# Minibinder substitutions against a transcriptional repressor from Alphaproteobacteria

Target sequence: MIKTQKHAAPELTEKQNLVMETLTKAERPLGAYSILDALRDDGFRAPLQVYRTLDQLITLGMVHRLESLNAYTVCQLDNCGTKNSQNASFVICERCGLVEELAHSNVEDTVSLLLTNFDFRPTKTAIEIRGFCAACQS

Starting binder: SAEERLMYRVFDEGAALLERLREQGVSRDEFRRIMFEFIERRLKDMPGADDQFILDNVDEFLKDYEQ

The two are predicted to dock like this:
Amino acid sequence: MIKTQKHAAPELTEKQNLVMETLTKAERPLGAYSILDALRDDGFRAPLQVYRTLDQLITLGMVHRLESLNAYTVCQLDNCGTKNSQNASFVICERCGLVEELAHSNVEDTVSLLLTNFDFRPTKTAIEIRGFCAACQS
Amino acid sequence: SAEERLMYRVFDEGAALLERLREQGVSRDEFRRIMFEFIERRLKDMPGADDQFILDNVDEFLKDYEQ
């Protein structure tokens, strides 16, 4: 219902802002080298500069890494930046490439169910589901 | 790409090495030497990975180490 700035965005460094702007304008996931190429004239010269900045943004809950695509996307949920915001699940359309983020509560419930009777403490969970979106199913 | 996957692995494994060295309390000079050798060994077959490229990446780890 409410489209607000309830994310009182933490003060981002200049490099963090540049990466966020790049990802937001792309409107699709980008790999680290695509980000590096886009920001080469803005002080990014080494790949680890991009990876370090992305890791900082992931820790802040603003960016997610898509393991199967080796790419990064802006968090799509309104409650990003909560504890365990590094846990994310996505659906990926095999035909058109649509990527959508699943709600956090579904992820937590699923992980707890999978770990029933396991003596295991997870620190990071990534779930990526490939298939066909509504438009591509027919 | 293969290069992109390699650099991501260097970042990921290098971050783990950094934390181990922090726990050991190694000096700045020792950290720089260890990290240079770590990166150099992993990039020895990558075109364009000259000493300056490796040093630029070591400097990124060093910034994190000294926080």

All structures and outcomes here come from computation, not measurement, and real binding may differ.

## Along the binder's first and third helices

How is predicted binding affected by E4→A in the binder?

Result: Negatively. Alanine removes a negative charge near the start of helix 1. Neither this candidate nor the starting design settles into a reliable pose, so no contact can explain the drop. The starting design remains the running best.

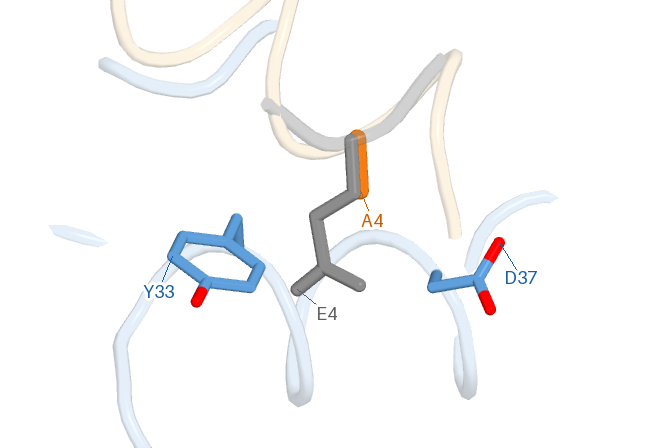
E4→A near target Y33 and D37, with the old side chain in gray, the new one in orange and target residues in blue. Dashes in these pictures mark polar contacts in a single prediction; only those that persist from model to model count as bonds in the text.

Is Y8→F/E60→Q expected to hurt binding?

Result: Yes, it hurts. Helix 1 gives up a hydroxyl and helix 3 a charge. The binder's placement is still uncertain, and the cost cannot be assigned to either substitution.

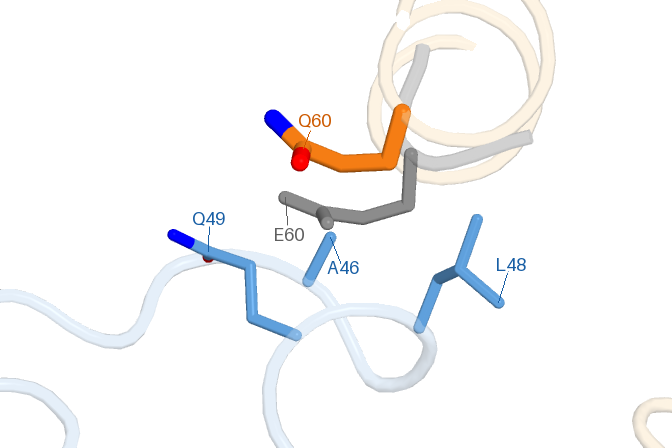
E60→Q beside target A46, L48 and Q49.

If only candidates that improve predicted binding are worth making, does N57→D/F61→L qualify?

Result: It doesn't; predicted binding goes down. Helix 3 gains an acid and trades an aromatic ring for a smaller aliphatic side chain. Without a trustworthy pose, the cause stays open.

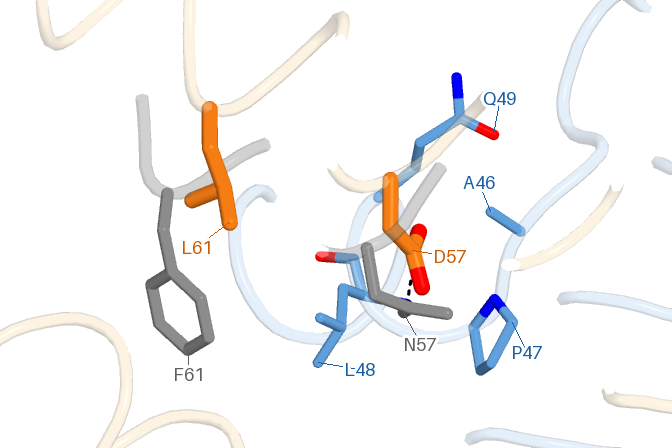
N57→D/F61→L with target A46, P47, L48 and Q49.

What is the expected binding outcome of E60→K/K63→L?

Result: Probably diminished binding. The pair reverses one charge on helix 3 and replaces another with a hydrophobic group. Again the model offers no dependable contacts to interpret.

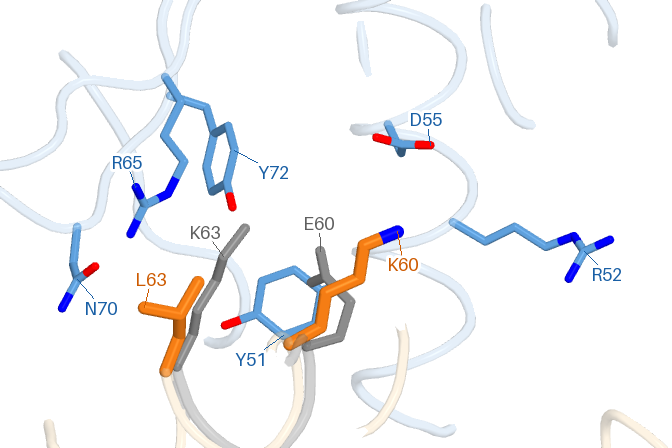
E60→K/K63→L with target Y51, R52, D55 and R65 among the residues drawn.

True or false: the N57→T candidate would outperform the running best in predicted binding.

Result: False, it would underperform. Threonine is polar like asparagine but branches close to the backbone, which often suits a helix poorly. That is only a possible reason, since the pose remains unresolved.

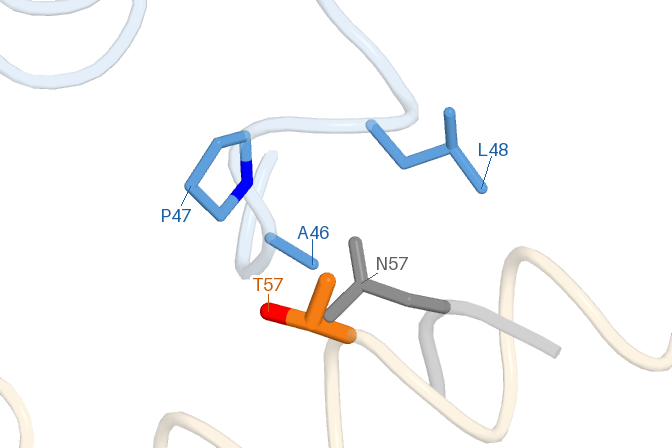
N57→T next to target A46, P47 and L48.

## The binder's aromatic positions

Is predicted binding to the target worse or better with F11→Y?

Result: Better, and a credible pose emerges. Y11, on binder helix 1, lies against L48, Y51, R52 and D55 of a target helix and forms a hydrogen bond with D55. Phenylalanine lacks the hydroxyl for that bond, so the added group plausibly fixes the ring in place. This candidate becomes the running best.

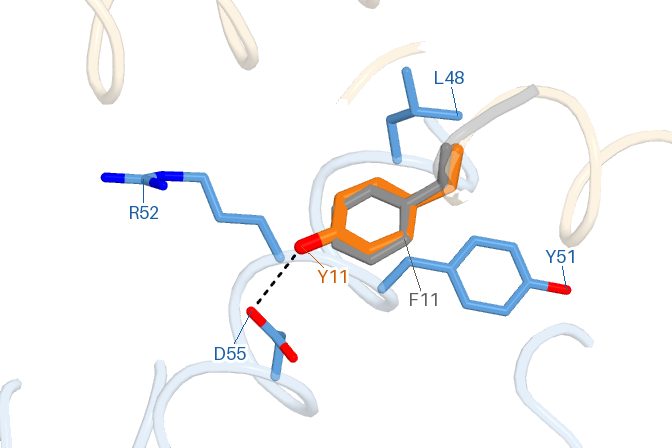
F11→Y among target L48, Y51, R52 and D55.

How do L55→A/F61→I together affect predicted binding?

Result: Positively, by a large margin. Both lie in binder helix 3. Position 55 makes no lasting contact with the target in either form, while I61 rests on target L48 as F61 did.

The surroundings of L48 change: binder M7 and I39 now meet it, and binder Y11 and E60 no longer do. Binder R22 also comes near target R52, an unfavorable pairing of positive charges. A snugger hydrophobic fit around L48 may explain the gain, though neither substitution can be credited alone. Both join Y11 in the running best.

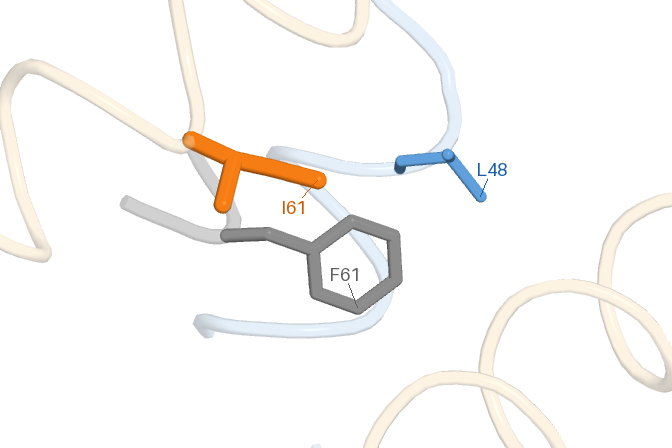
F61→I against target L48.

Does Y11→I/R22→W hurt the binder's predicted binding?

Result: Yes, severely, and the pose becomes unreliable. Tryptophan removes the positive charge that binder R22 holds near target R52. Isoleucine, however, cannot reproduce Y11's hydrogen bond to target D55 or its broad ring contact with target Y51 and R52. The earlier gain from F11→Y makes losing tyrosine the likelier cause, although W22 may contribute.

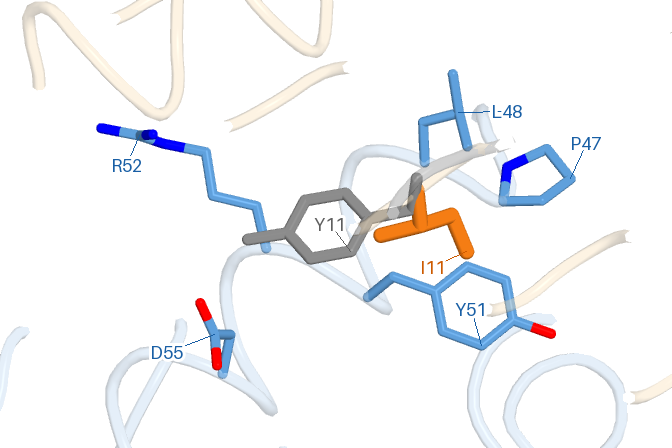
Y11→I with target P47, L48, Y51, R52 and D55.

## Charged side chains and their neighbors

On a budget that covers only predicted improvements, does E19→R/D64→E make the cut?

Result: It doesn't; predicted binding falls sharply. In the running best, D64 on helix 3 forms a salt bridge with target R52. E64 still touches that arginine but loses the bridge. Position 19, on helix 1, has no consistent target contact as either residue, yet reversing its charge could make the binder less welcoming to R52. This candidate cannot separate the two effects.

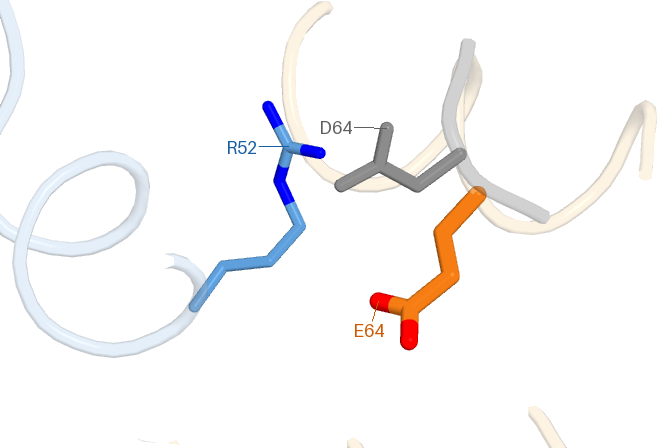
D64→E beside target R52.

What binding outcome is expected for E4→K/E60→L?

Result: Probably much weaker binding, with no dependable pose. In the running best, binder E4 sits against target G31 and Y33 and hydrogen-bonds to the backbone of A32 and Y33. Backbone NH groups suit a carboxylate, whereas lysine cannot accept their hydrogen bonds. Binder E60 hydrogen-bonds to target Q49, which a leucine side chain cannot do. Either loss could account for the decline.

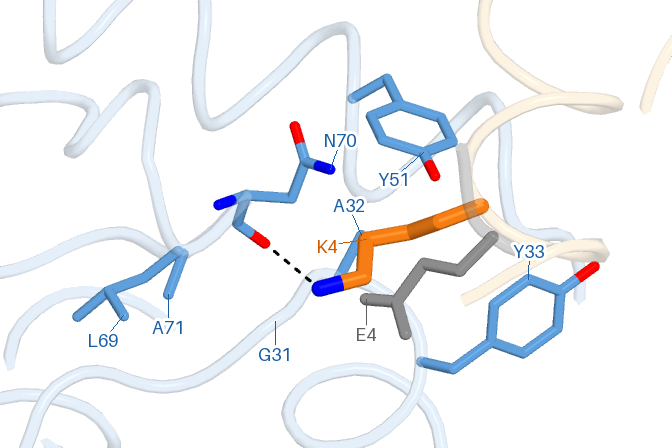
E4→K with target G31, A32, Y33 and Y51 among its neighbors.

True or false: F36→R is predicted to bind the target better than the running best.

Result: False, it would underperform badly. Position 36, in helix 2, has no stable contact with the target before or after, but the binder moves. Binder E4 loses its bonds to the backbone of target A32 and Y33, and binder R5 leaves target N70.

New contacts from binder M7, F38 and M46, to target Y51, L48 and A46 respectively, evidently do not compensate. F36 may support the binder's own helical packing, which a charged side chain would disturb.

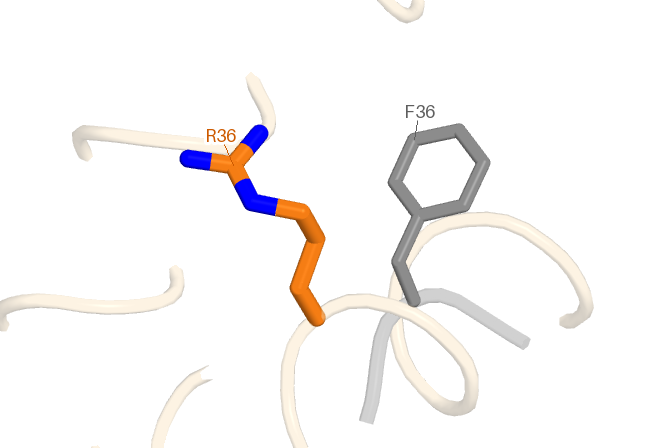
F36→R, with no target residue near enough to be drawn.

Is binding expected to be worse or better with F53→Q/E60→K?

Result: Far worse, and the model can no longer place the binder with confidence. Binder F53 on helix 3 covers target P47, a ring-on-ring contact that polar glutamine would mimic poorly. K60 replaces the glutamate bonded to target Q49 and brings positive charge toward the region of target R45. Every candidate that replaces E60 has fared worse, but always with a second substitution, so its importance remains an inference.

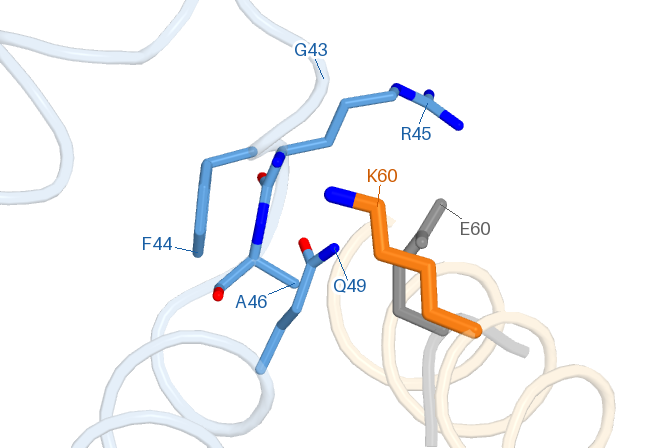
E60→K near target R45, A46 and Q49.

How does E4→G/Y8→F affect predicted binding?

Result: Very negatively, leaving the pose uncertain. Glycine has no side chain to bond with the backbone of target A32 and Y33, and it tends to loosen helices. F8 keeps the ring that binder Y8 lays against target Y51 and R65, dropping only the hydroxyl. Losing E4 looks the larger chemical change and fits the results with alanine and lysine there. Still, Y8→F also appeared in an earlier weaker candidate and cannot be cleared.

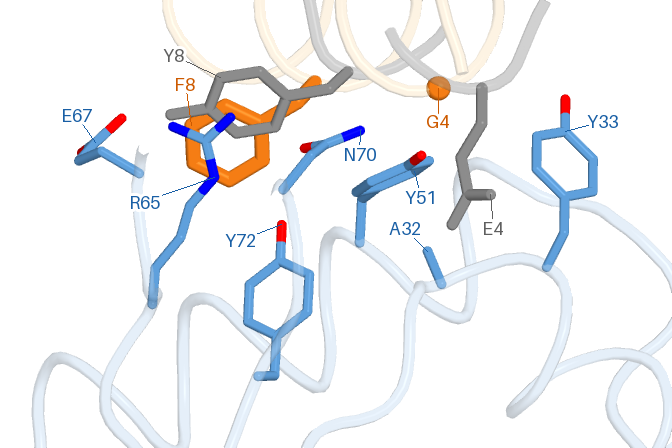
E4→G/Y8→F with target A32, Y33, Y51 and R65 among the residues shown.

## Around the target's R45 and R52

Would D56→A be expected to hurt binding?

Result: No, predicted binding is essentially unchanged. Binder D56 on helix 3 forms a salt bridge with R45 in a target loop, while alanine only grazes target A46. Binder K63 also ends up near the similarly charged R45. The bridge appears dispensable, perhaps because water competes well for such charges. The running best keeps D56.

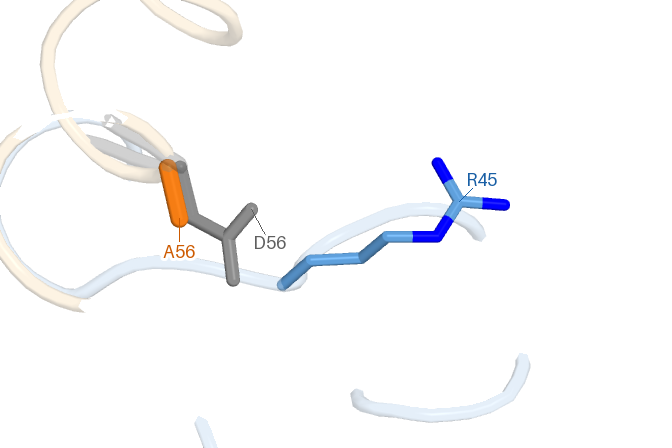
D56→A near target R45.

With funds only for candidates predicted to bind better, does D64→E/Y65→F qualify?

Result: It qualifies; predicted binding goes up. At the end of helix 3, E64 preserves the salt bridge to target R52, and F65 settles against that arginine where Y65 only brushed it. An acid for the charged tip and a ring alongside suit arginine well. Elsewhere, binder R5 gains a hydrogen bond to the backbone of target E67.

The two substitutions share the credit and both enter the running best. Since E64 is acceptable here, suspicion for the E19→R/D64→E decline shifts toward R19, though E64 may depend on F65.

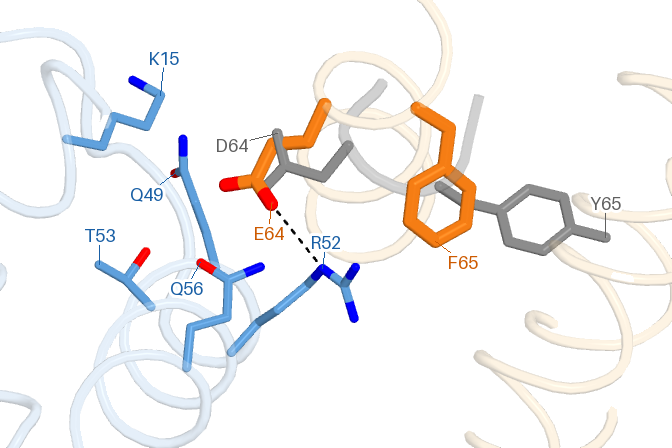
D64→E/Y65→F with target K15, Q49, R52, T53 and Q56.

What is the expected effect of L18→Y on binding?

Result: Probably greatly diminished binding, and the pose loses its definition. Binder L18 on helix 1 makes only glancing contact with target R52, too little to explain such a drop. A bulkier tyrosine may crowd the side chains around that arginine or disrupt the binder's own packing.

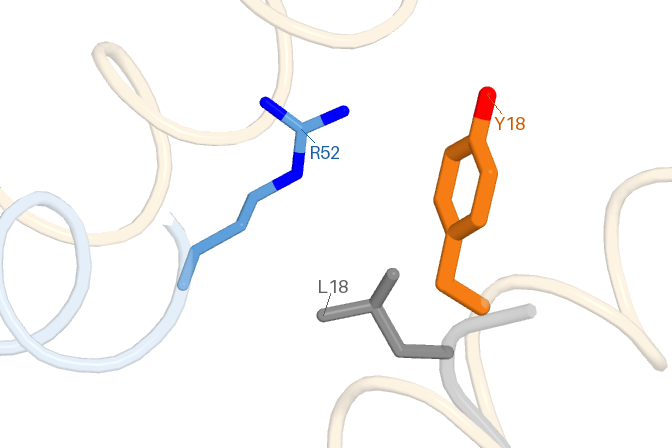
L18→Y near target R52.

## What the target wants from a binder

The best design overall carries F11→Y/L55→A/F61→I/D64→E/Y65→F. It has a confidently modelled interface and is predicted to bind far better than the starting design.

Final binder: SAEERLMYRVYDEGAALLERLREQGVSRDEFRRIMFEFIERRLKDMPGADDQFIADNVDEILKEFEQ

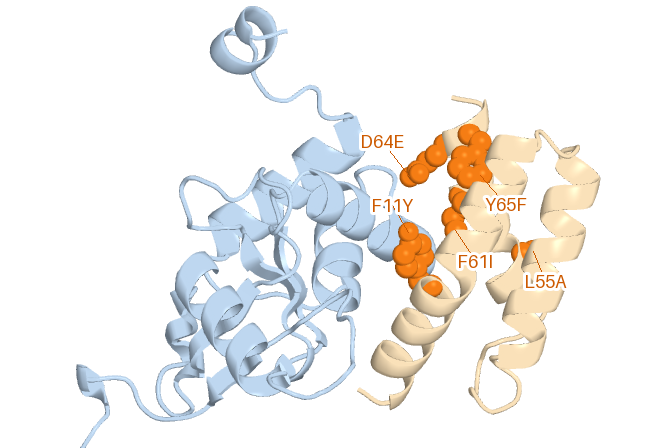
The final complex, with the target in pale blue, the binder in pale orange and the side chains that differ from the start as orange spheres.

The predictions favor a hydrophobic cover over target P47 and L48, supplied by binder M7, I39, F53 and I61. Around it they favor specific polar partners: binder Y11 for target D55, binder E4 for the backbone of target A32 and Y33, and binder E60 for target Q49. Binder N57 bonds to the backbone of target L48, and binder Y8 adds a ring against target Y51 and R65. Tyrosine at position 11 has the clearest support, because it helps as a lone substitution.

Target R52 appears to want acids together with nonpolar contact. In the final model, binder E19 and E64 form salt bridges with it, while Y11, I61 and F65 lie against it. Binder R22 and R5 remain near target R52 and R65 respectively, so some like-charge proximity is tolerated.

The predictions argue against removing the acid at binder position 4 and, less directly, against lysine at 60 or arginine at 19. They also disfavor arginine at 36 and tyrosine at 18, although those positions have little or no contact with the target. The salt bridge from binder D56, by contrast, seems optional.